# Shaping a minibinder for phosphinothricin N-acetyltransferase

The target is phosphinothricin N-acetyltransferase: MSTKENINNTISRDEILKDIKFRLADVSDTKEILDIYAPYITDTAITFEYDIPSIEEFRGRIEHISLEYPYVVCTYKDEIIGYAYAHRYGERAAFQWDVELSIYLDMNYKSLGIGKILYNKVIEILKLQNVQNIYACITSANDKSIKFHEKMGFEFIGIFKDTGYKFDKWYDITWFGMRVKDKNEKPAKVKNIKDIDFKEISAILETN

The starting binder has 69 residues: SRTIKELADILKSNPELREQMKKYGLDNFDPSDKDELEEFAELLNYNADIFSDEELEVLKELRRAIFRM

A model of the two together, with the target as the first chain:
């Protein structure tokens, strides 16, 4: 395991933001990504997963998602410090234009503005894929994420009350949505991420 | 440790990349040119699903070597 600096001591936010980079994840990133995710499982109700998945199971999740949707990592000095991905909202064909976003930052790299950049990159790739609706599902344990999604231009949809159970209590789930295409037109066929020219993806990932 | 050229040559040998590399002018590049290497690594990462675990470790090593340039 790599040792990470305590980012909240004295290191300048601007120094970090100068050196961050973004790329698509692959399955060789499984352990680094899971190391970011695992503390959210054990220490928070931000995810409703109870148990840390095995490396093999988590590898399969990354592989499956990456075949169809963006799975993007943020690196600092060649170490992964955050990731975001989309997955299909529902299996029925009528839902093919709908996705749900997820984002996790290394706990030492939160509140630096990295989340906004990472989300925007995933959203821009999804627009190239002709995705129409982007949803986010946020637990009541995560007030900062609610404000974050509002500032990103997501619209409040509603609250599912007492839906997640963890740490001997019930949590609400707040749903947000962003409509990224004109709803009054027939949607173009959704594209797989592998149908998008690599130069277009690369340009999005390199631009802030 | 392996050189950037050695790492790149291993990954270039994957036949599923041949047409993509030619399409983007990346089948013959200067291994001392960091910008060309970064573009090459980006093309490889875009195609990462075709690589074996061994090749993915080589790609990881290549990314680290480019970072240190």
């Amino acid at each position: 395991m790599s040792t990470k600096e305590n980012i909240n001591n004295t290191i300048s936010r601007d120094e970090i933001l100068k050196d961050i980079k973004f790329r698509l994840a692959d399955v060789s990133d499984t352990k680094e990504i899971l190391d970011i995710y695992a503390p959210y499982i054990t220490d928070t109700a931000i995810t409703f997963e109870y148990d840390i998945p095995s490396i093999e199971e988590f590898r399969g999740r990354i592989e499956h998602i990456s075949l169809e949707y963006p799975y993007v990592v943020c690196t600092y000095k060649d170490e992964i410090i955050g990731y975001a991905y989309a997955h299909r909202y529902g299996e029925r064909a009528a839902f093919q234009w709908d996705v749900e976003l997820s984002i996790y930052l290394d706990m030492n790299y939160k509140s630096l503005g990295i989340g906004k950049i990472l989300y925007n990159k995933v959203i821009e790739i999804l627009k190239l894929q002709n995705v129409q609706n982007i949803y986010a599902c946020i637990t009541s344990a995560n007030d900062k994420s609610i404000k974050f999604h509002e500032k990103m231009g997501f619209e409040f949809i509603g609250i599912f009350k007492d839906t997640g159970y963890k740490f001997d209590k019930w949590y609400d789930i707040t749903w947000f949505g962003m409509r990224v295409k004109d709803k009054n037109e027939k949607p173009a066929k959704v594209k797989n991420i592998k149908d998008i020219d690599f130069k277009e993806i690369s340009a999005i990932l390199e631009t802030n | 440790s392996r050189t950037i050229k050695e790492l790149a040559d291993i990954l270039k040998s994957n036949p599923e990349l041949r047409e993509q590399m030619k399409k983007y002018g990346l089948d013959n590049f200067d291994p001392s040119d960091k910008d060309e290497l970064e573009e090459f690594a980006e093309l490889l990462n875009y195609n990462a699903d075709i690589f074996s675990d061994e090749e993915l470790e080589v790609l990881k090593e290549l990314r680290r070597a480019i970072f240190r340039m």

The site combines a hydrophobic patch with scattered charges. The binder's third helix covers target Phe198 and Ile201, between Lys194 and Lys199, while its fourth helix meets target Arg23, Asp26, Arg59, Lys77 and Asp78.

All structures and outcomes here are computed predictions, untested by experiment. Each candidate is compared with the working design, the best one so far.

## 1. Position 56

Binder Leu56, in helix 4, grazes target Asp26, Val27 and Ser28. Which way does arginine in place of Leu56 shift affinity?

Sharply downward, by prediction, with no reliable docking. A long, charged side chain may fit poorly here, even near an aspartate.

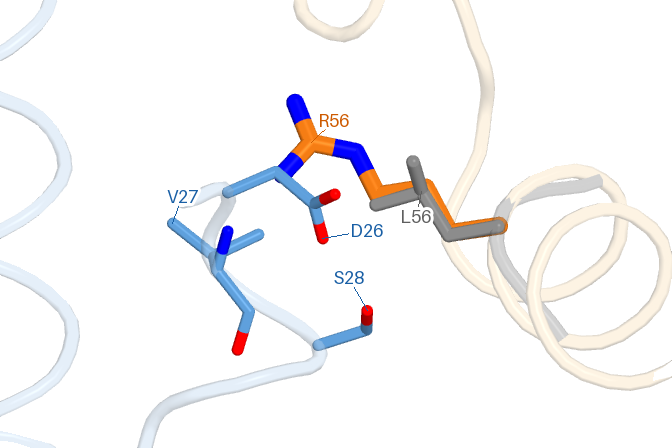
Arginine (orange) in place of Leu56 (gray), overlaid on the earlier pose, with target Asp26, Val27 and Ser28 (blue). The close-ups each come from a single predicted structure, whose polar contacts are dashed; the text counts only contacts that most of the models share.

## 2. Positions 45 and 46

In helix 3, binder Asn45 brushes target Arg23, Leu24 and Asp26. Binder Tyr46 hydrogen-bonds to the target backbone at Lys194 and Ile196 and rests against Phe198 and Ile201. Does tryptophan in place of both push affinity up or down?

Far down, the prediction says, and the binder finds no settled position. Two bulky rings probably crowd the interface.

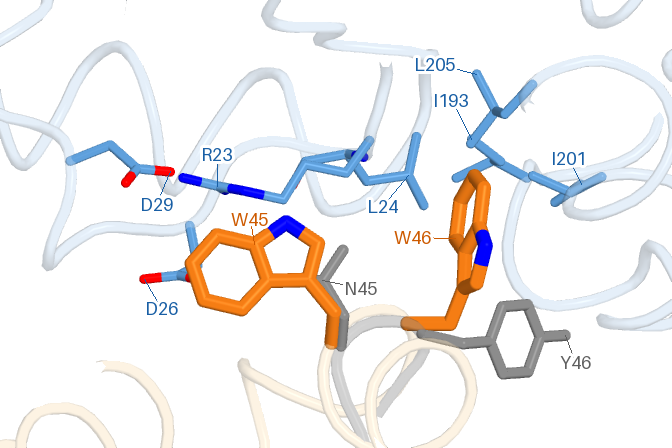
Tryptophan in place of Asn45 and Tyr46, overlaid near target Arg23, Asp26 and Ile201.

## 3. Position 49

Binder Asp49, in helix 3, forms a salt bridge with target Lys194. Does histidine in place of Asp49 improve affinity?

Yes, predicted affinity improves greatly, and this becomes the working design. The histidine lies against target Leu67 and Lys194, suggesting that covering this surface is worth more than an ion pair. Elsewhere, binder Asn45 settles against target Arg23, and binder Arg64 loses its bridge to target Asp78.

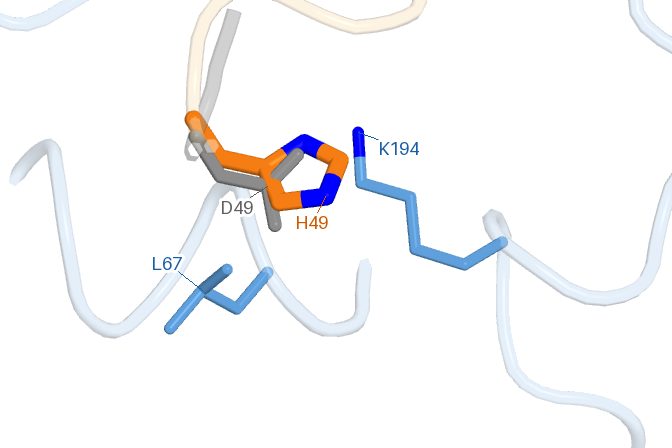
Histidine in place of Asp49, with target Leu67 and Lys194.

## 4. Position 39

Binder Glu39, in helix 3, touches target Phe198 and pairs with Lys199. Is binding lower or higher with lysine in place of Glu39?

Much lower, as modelled, with no dependable placement. An attraction to target Lys199 presumably becomes a repulsion.

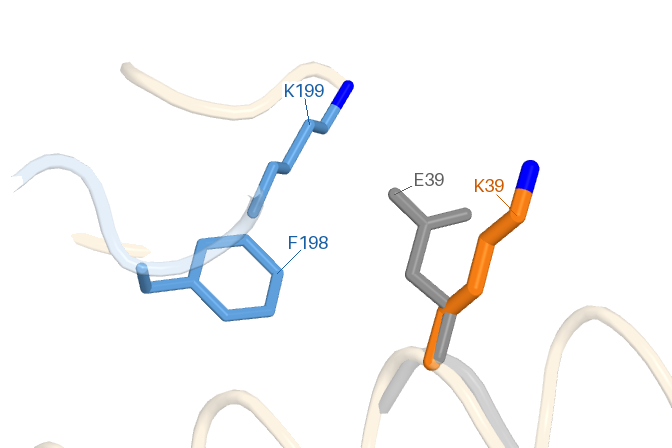
Lysine in place of Glu39, overlaid near target Phe198 and Lys199.

## 5. Positions 46, 48 and 63

Binder Tyr46 sits on the hydrophobic patch, and nearby Ala48 touches target Asp26. Binder Arg63, in helix 4, bridges to that aspartate and leans on target Arg23. Do glutamine in place of Tyr46, leucine in place of Ala48 and glutamine in place of Arg63 weaken binding?

Yes, predicted binding is far weaker, and no convincing complex forms. The lost ring, the lost bridge or leucine's bulk could each be responsible.

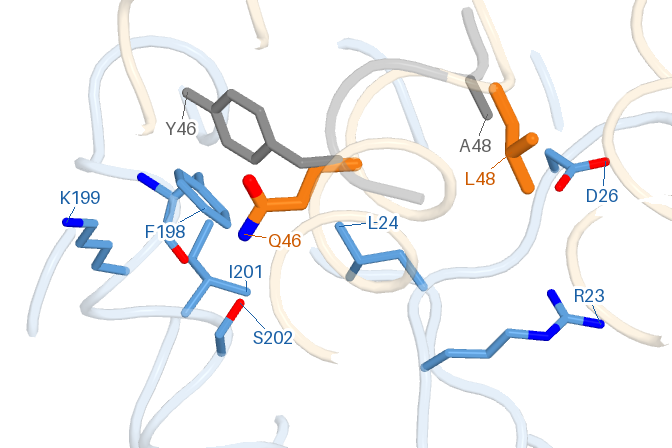
Glutamine in place of Tyr46 and leucine in place of Ala48, overlaid near target Asp26, Phe198 and Ile201.

## 6. Positions 39, 52 and 67

Binder Glu39 pairs with target Lys199, the binder's loop residue Ser52 has no steady contact, and its Phe67, in helix 4, rests on target Lys77 and Asp78. Does the binder stick better with lysine in place of Glu39, threonine in place of Ser52 and histidine in place of Phe67?

No, computed binding is much worse and the docking uncertain. The lysine, already harmful alone, may be explanation enough.

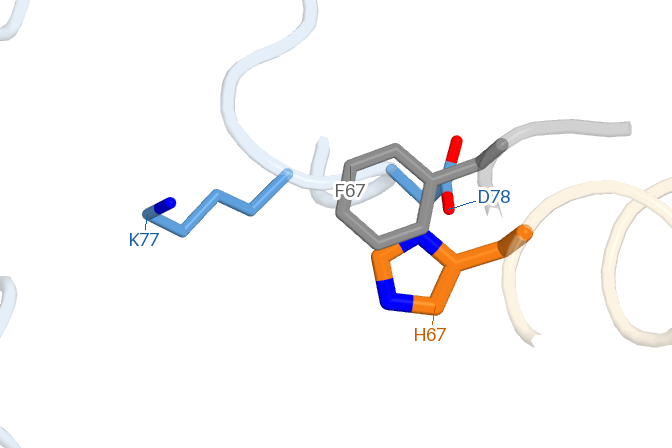
Histidine in place of Phe67, with target Lys77 and Asp78.

## 7. Positions 26, 56 and 63

The binder's loop residue Leu26 skims target Phe198, its Leu56 now lies against target Asp26 and Ser28, and its Arg63 bridges to that aspartate. Where does affinity go with methionine in place of Leu26, phenylalanine in place of Leu56 and asparagine in place of Arg63?

It is expected to drop steeply, and no clear arrangement emerges. Crowding and a lost charge pair around target Asp26 are plausible causes.

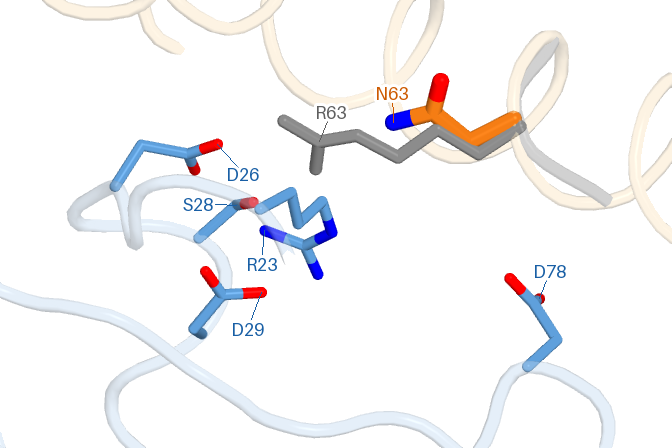
Asparagine in place of Arg63, overlaid near target Arg23 and Asp26.

## 8. Positions 42 and 64

Binder Glu42, in helix 3, touches target Phe198, hydrogen-bonds to Ser202 and sits near the like-charged Glu206. Binder Arg64 just reaches target Asp78. Do phenylalanine in place of Glu42 and glutamine in place of Arg64 move affinity up or down?

Well down, by prediction, without a trustworthy pose. Since binder Arg64 touches so little, the ring among polar neighbours is the likelier cause.

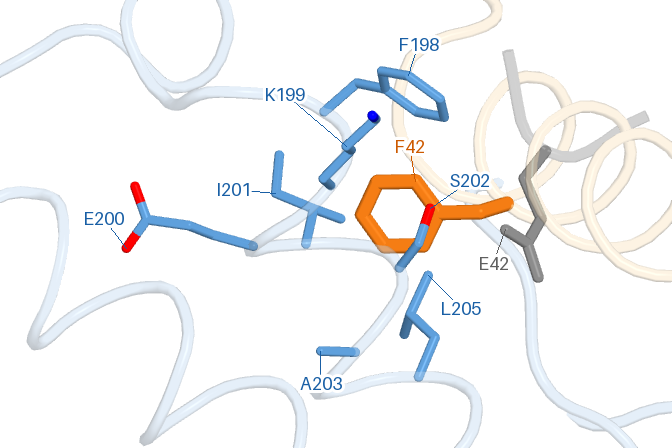
Phenylalanine in place of Glu42, overlaid near target Phe198, Ser202 and Leu205.

## 9. Positions 43 and 46

Binder Leu43 and Tyr46 both press on target Phe198 from helix 3, and the tyrosine also bonds to the target backbone. Do methionine in place of Leu43 and phenylalanine in place of Tyr46 improve affinity?

No, modelled affinity falls heavily, and the placement is unresolved. Phenylalanine lacks tyrosine's hydroxyl, so lost hydrogen bonds may be to blame, though methionine could contribute.

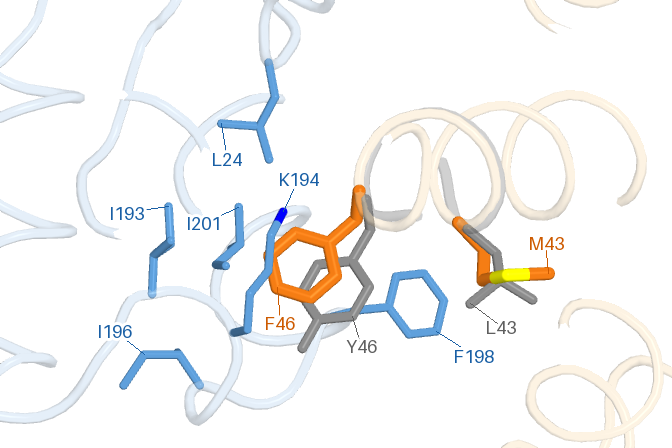
Methionine in place of Leu43 and phenylalanine in place of Tyr46, overlaid near target Lys194, Ile196 and Phe198.

## 10. Positions 53 and 63

In helix 4, binder Asp53 and Arg63 form salt bridges with target Arg59 and Asp26, respectively. Is binding lower or higher with arginine in place of Asp53 and leucine in place of Arg63?

Far lower, as computed, with no reliable complex. Neither new residue can keep the old bridge, and the arginine may repel target Arg59.

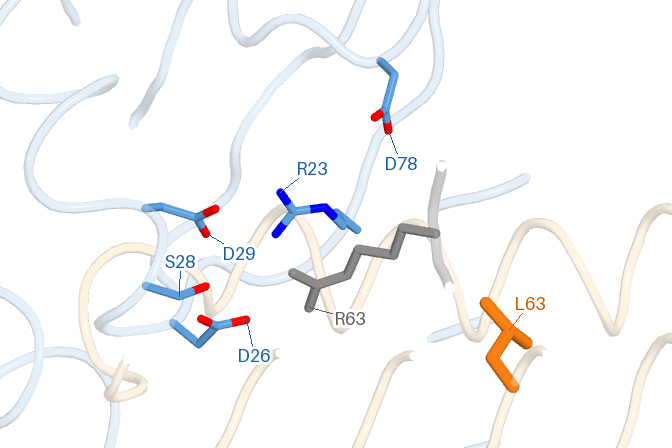
Leucine in place of Arg63, overlaid near target Arg23 and Asp26.

## 11. Position 43

Binder Leu43 sits against target Phe198. Does phenylalanine in place of Leu43 make a weaker binder?

Yes, a much weaker one is predicted. The ring still meets target Phe198, and new contacts include a bridge from binder Glu38 to target Lys21. However, binder Glu42 and Asn45 lose their packing against target Ser202 and Arg23, respectively. Perhaps the larger side chain shifts the helix.

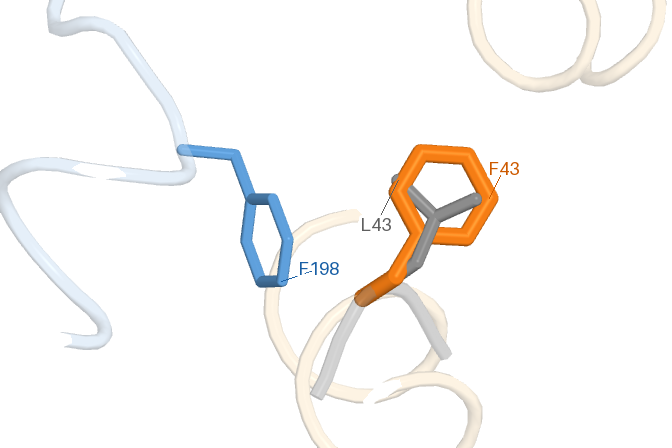
Phenylalanine in place of Leu43, with target Phe198.

## 12. Positions 10 and 42

Binder Ile10, in helix 1, has no lasting target contact, while binder Glu42 bonds to target Ser202 beside the acidic Glu206. Does the binder hold better with leucine in place of Ile10 and glutamine in place of Glu42?

Yes, predicted binding improves, and both substitutions are kept. The glutamine hydrogen-bonds to the backbone of target Phe22 and still touches Phe198. Binder Tyr24 gains a bond to the backbone of target Phe198 and contact with Lys199. Relief of charge repulsion is a likely reason, although the leucine, still without a target contact, may act through the fold.

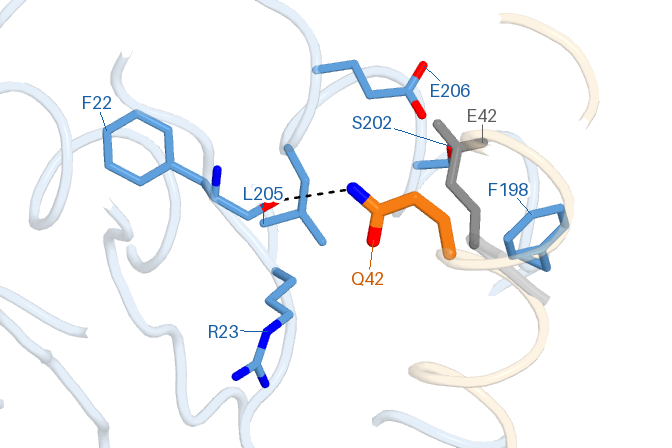
Glutamine in place of Glu42, with target Phe22, Phe198, Ser202 and Glu206.

## 13. Positions 2 and 39

The binder's loop residue Arg2 makes no steady contact, and its Glu39 meets target Phe198 and Lys199. Which way does affinity move with glutamate in place of Arg2 and lysine in place of Glu39?

Steeply downward, by prediction. The glutamate finds no target partner, while the lysine only grazes target Phe198. Binder Tyr24 loses its backbone bond, though binder Arg63 gains a bridge to target Asp29. The broken pairing with target Lys199 again looks responsible.

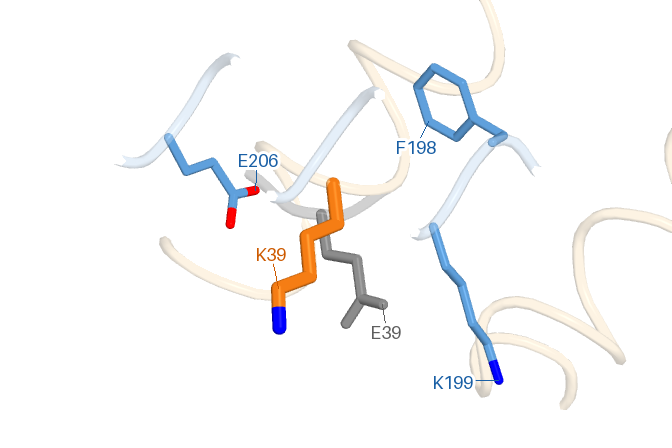
Lysine in place of Glu39, with target Phe198, Lys199 and Glu206.

## 14. Positions 45, 59 and 67

Binder Asn45 rests on target Arg23. In helix 4, binder Leu59 brushes target Asp26, and binder Phe67 covers target Lys77 and Asp78. Do aspartate in place of Asn45, lysine in place of Leu59 and histidine in place of Phe67 push affinity up or down?

Up, as modelled, and all three enter the working design. The lysine bridges to target Asp26 as binder Arg63 lets go of it. The aspartate and histidine keep their predecessors' packing, while binder His49 leaves target Leu67. Polar residues may suit this charged surface, though the aspartate nears target Asp26 and the lysine nears target Arg23, both like charges. No single substitution can take the credit.

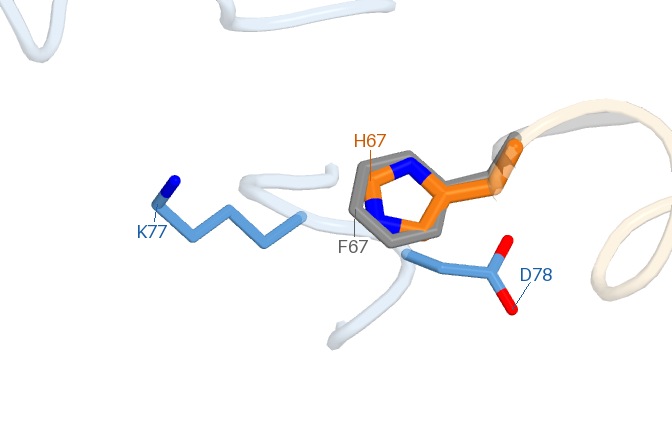
Histidine in place of Phe67, with target Lys77 and Asp78.

## 15. Positions 45 and 49

Binder Asp45 and His49 lie against target Arg23 and Lys194, respectively. Is binding lower or higher with lysine in place of Asp45 and aspartate in place of His49?

Much lower, by prediction, with no settled docking. The lysine may repel target Arg23, and the aspartate undoes an earlier large gain.

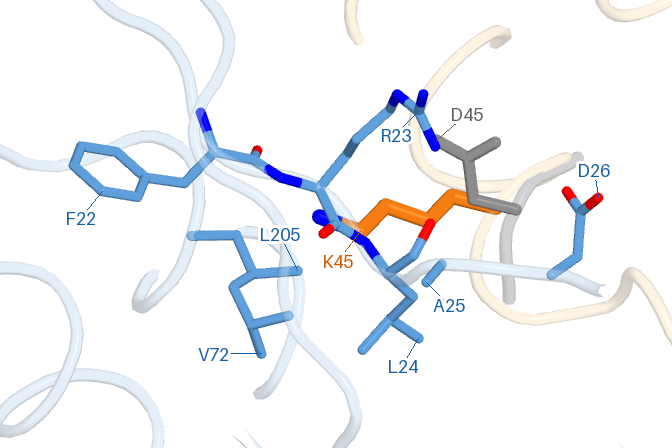
Lysine in place of Asp45, overlaid near target Arg23 and Asp26.

## 16. Positions 46 and 63

Binder Tyr46 still holds the target's backbone and hydrophobic patch, and binder Arg63 leans on target Arg23. Do leucine in place of Tyr46 and tyrosine in place of Arg63 weaken binding?

Yes, computed binding is far weaker, and no credible pose appears. Leucine cannot supply tyrosine's side-chain hydrogen bonds, a probable cause that this pair does not isolate.

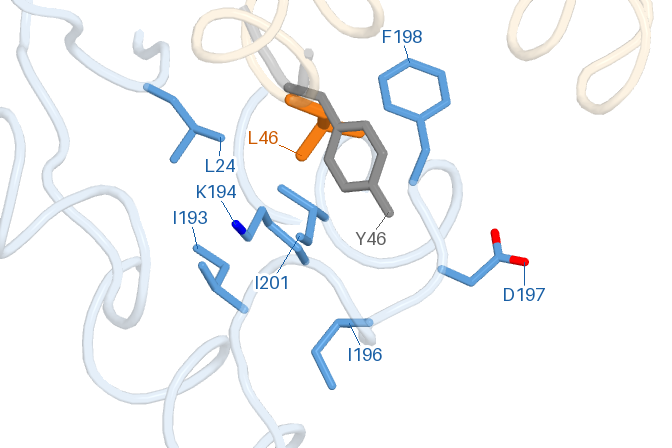
Leucine in place of Tyr46, overlaid near target Lys194, Ile196, Phe198 and Ile201.

## What this target wants

The best design is candidate 14, predicted to bind far better than the start: SRTIKELADLLKSNPELREQMKKYGLDNFDPSDKDELEEFAQLLDYNAHIFSDEELEVKKELRRAIHRM

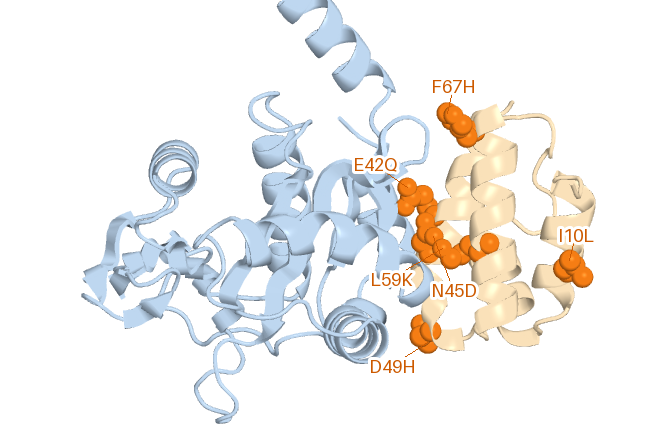
The final complex, with the target pale blue, the binder pale orange and side chains that differ from the start as orange spheres.

The predictions favor surrounding target Phe198 with binder Tyr24, Glu39, Gln42, Leu43 and Tyr46. On the binder, they prefer an acid at 39 to meet target Lys199, leucine over phenylalanine at 43, and histidine at 49, the clearest single gain. Tyrosine at 46 offers both a ring and hydrogen bonds, and every candidate replacing it fares badly, though each carries other substitutions too.

Around that core, polar side chains are favored. Binder Gln42 arrives with Leu10, and Asp45, Lys59 and His67 arrive together, so their support is shared. In the final model, binder Glu38, Asp53 and Lys59 pair with target Lys21, Arg59 and Asp26, respectively, and binder Lys60 with target Asp29 and Glu32.

The predictions argue against lysine at binder position 39, phenylalanine at 43 and arginine at 56. Less directly, they discourage large rings at 42, 45 and 56, positive charge at 45 or 53, and replacing binder Arg63.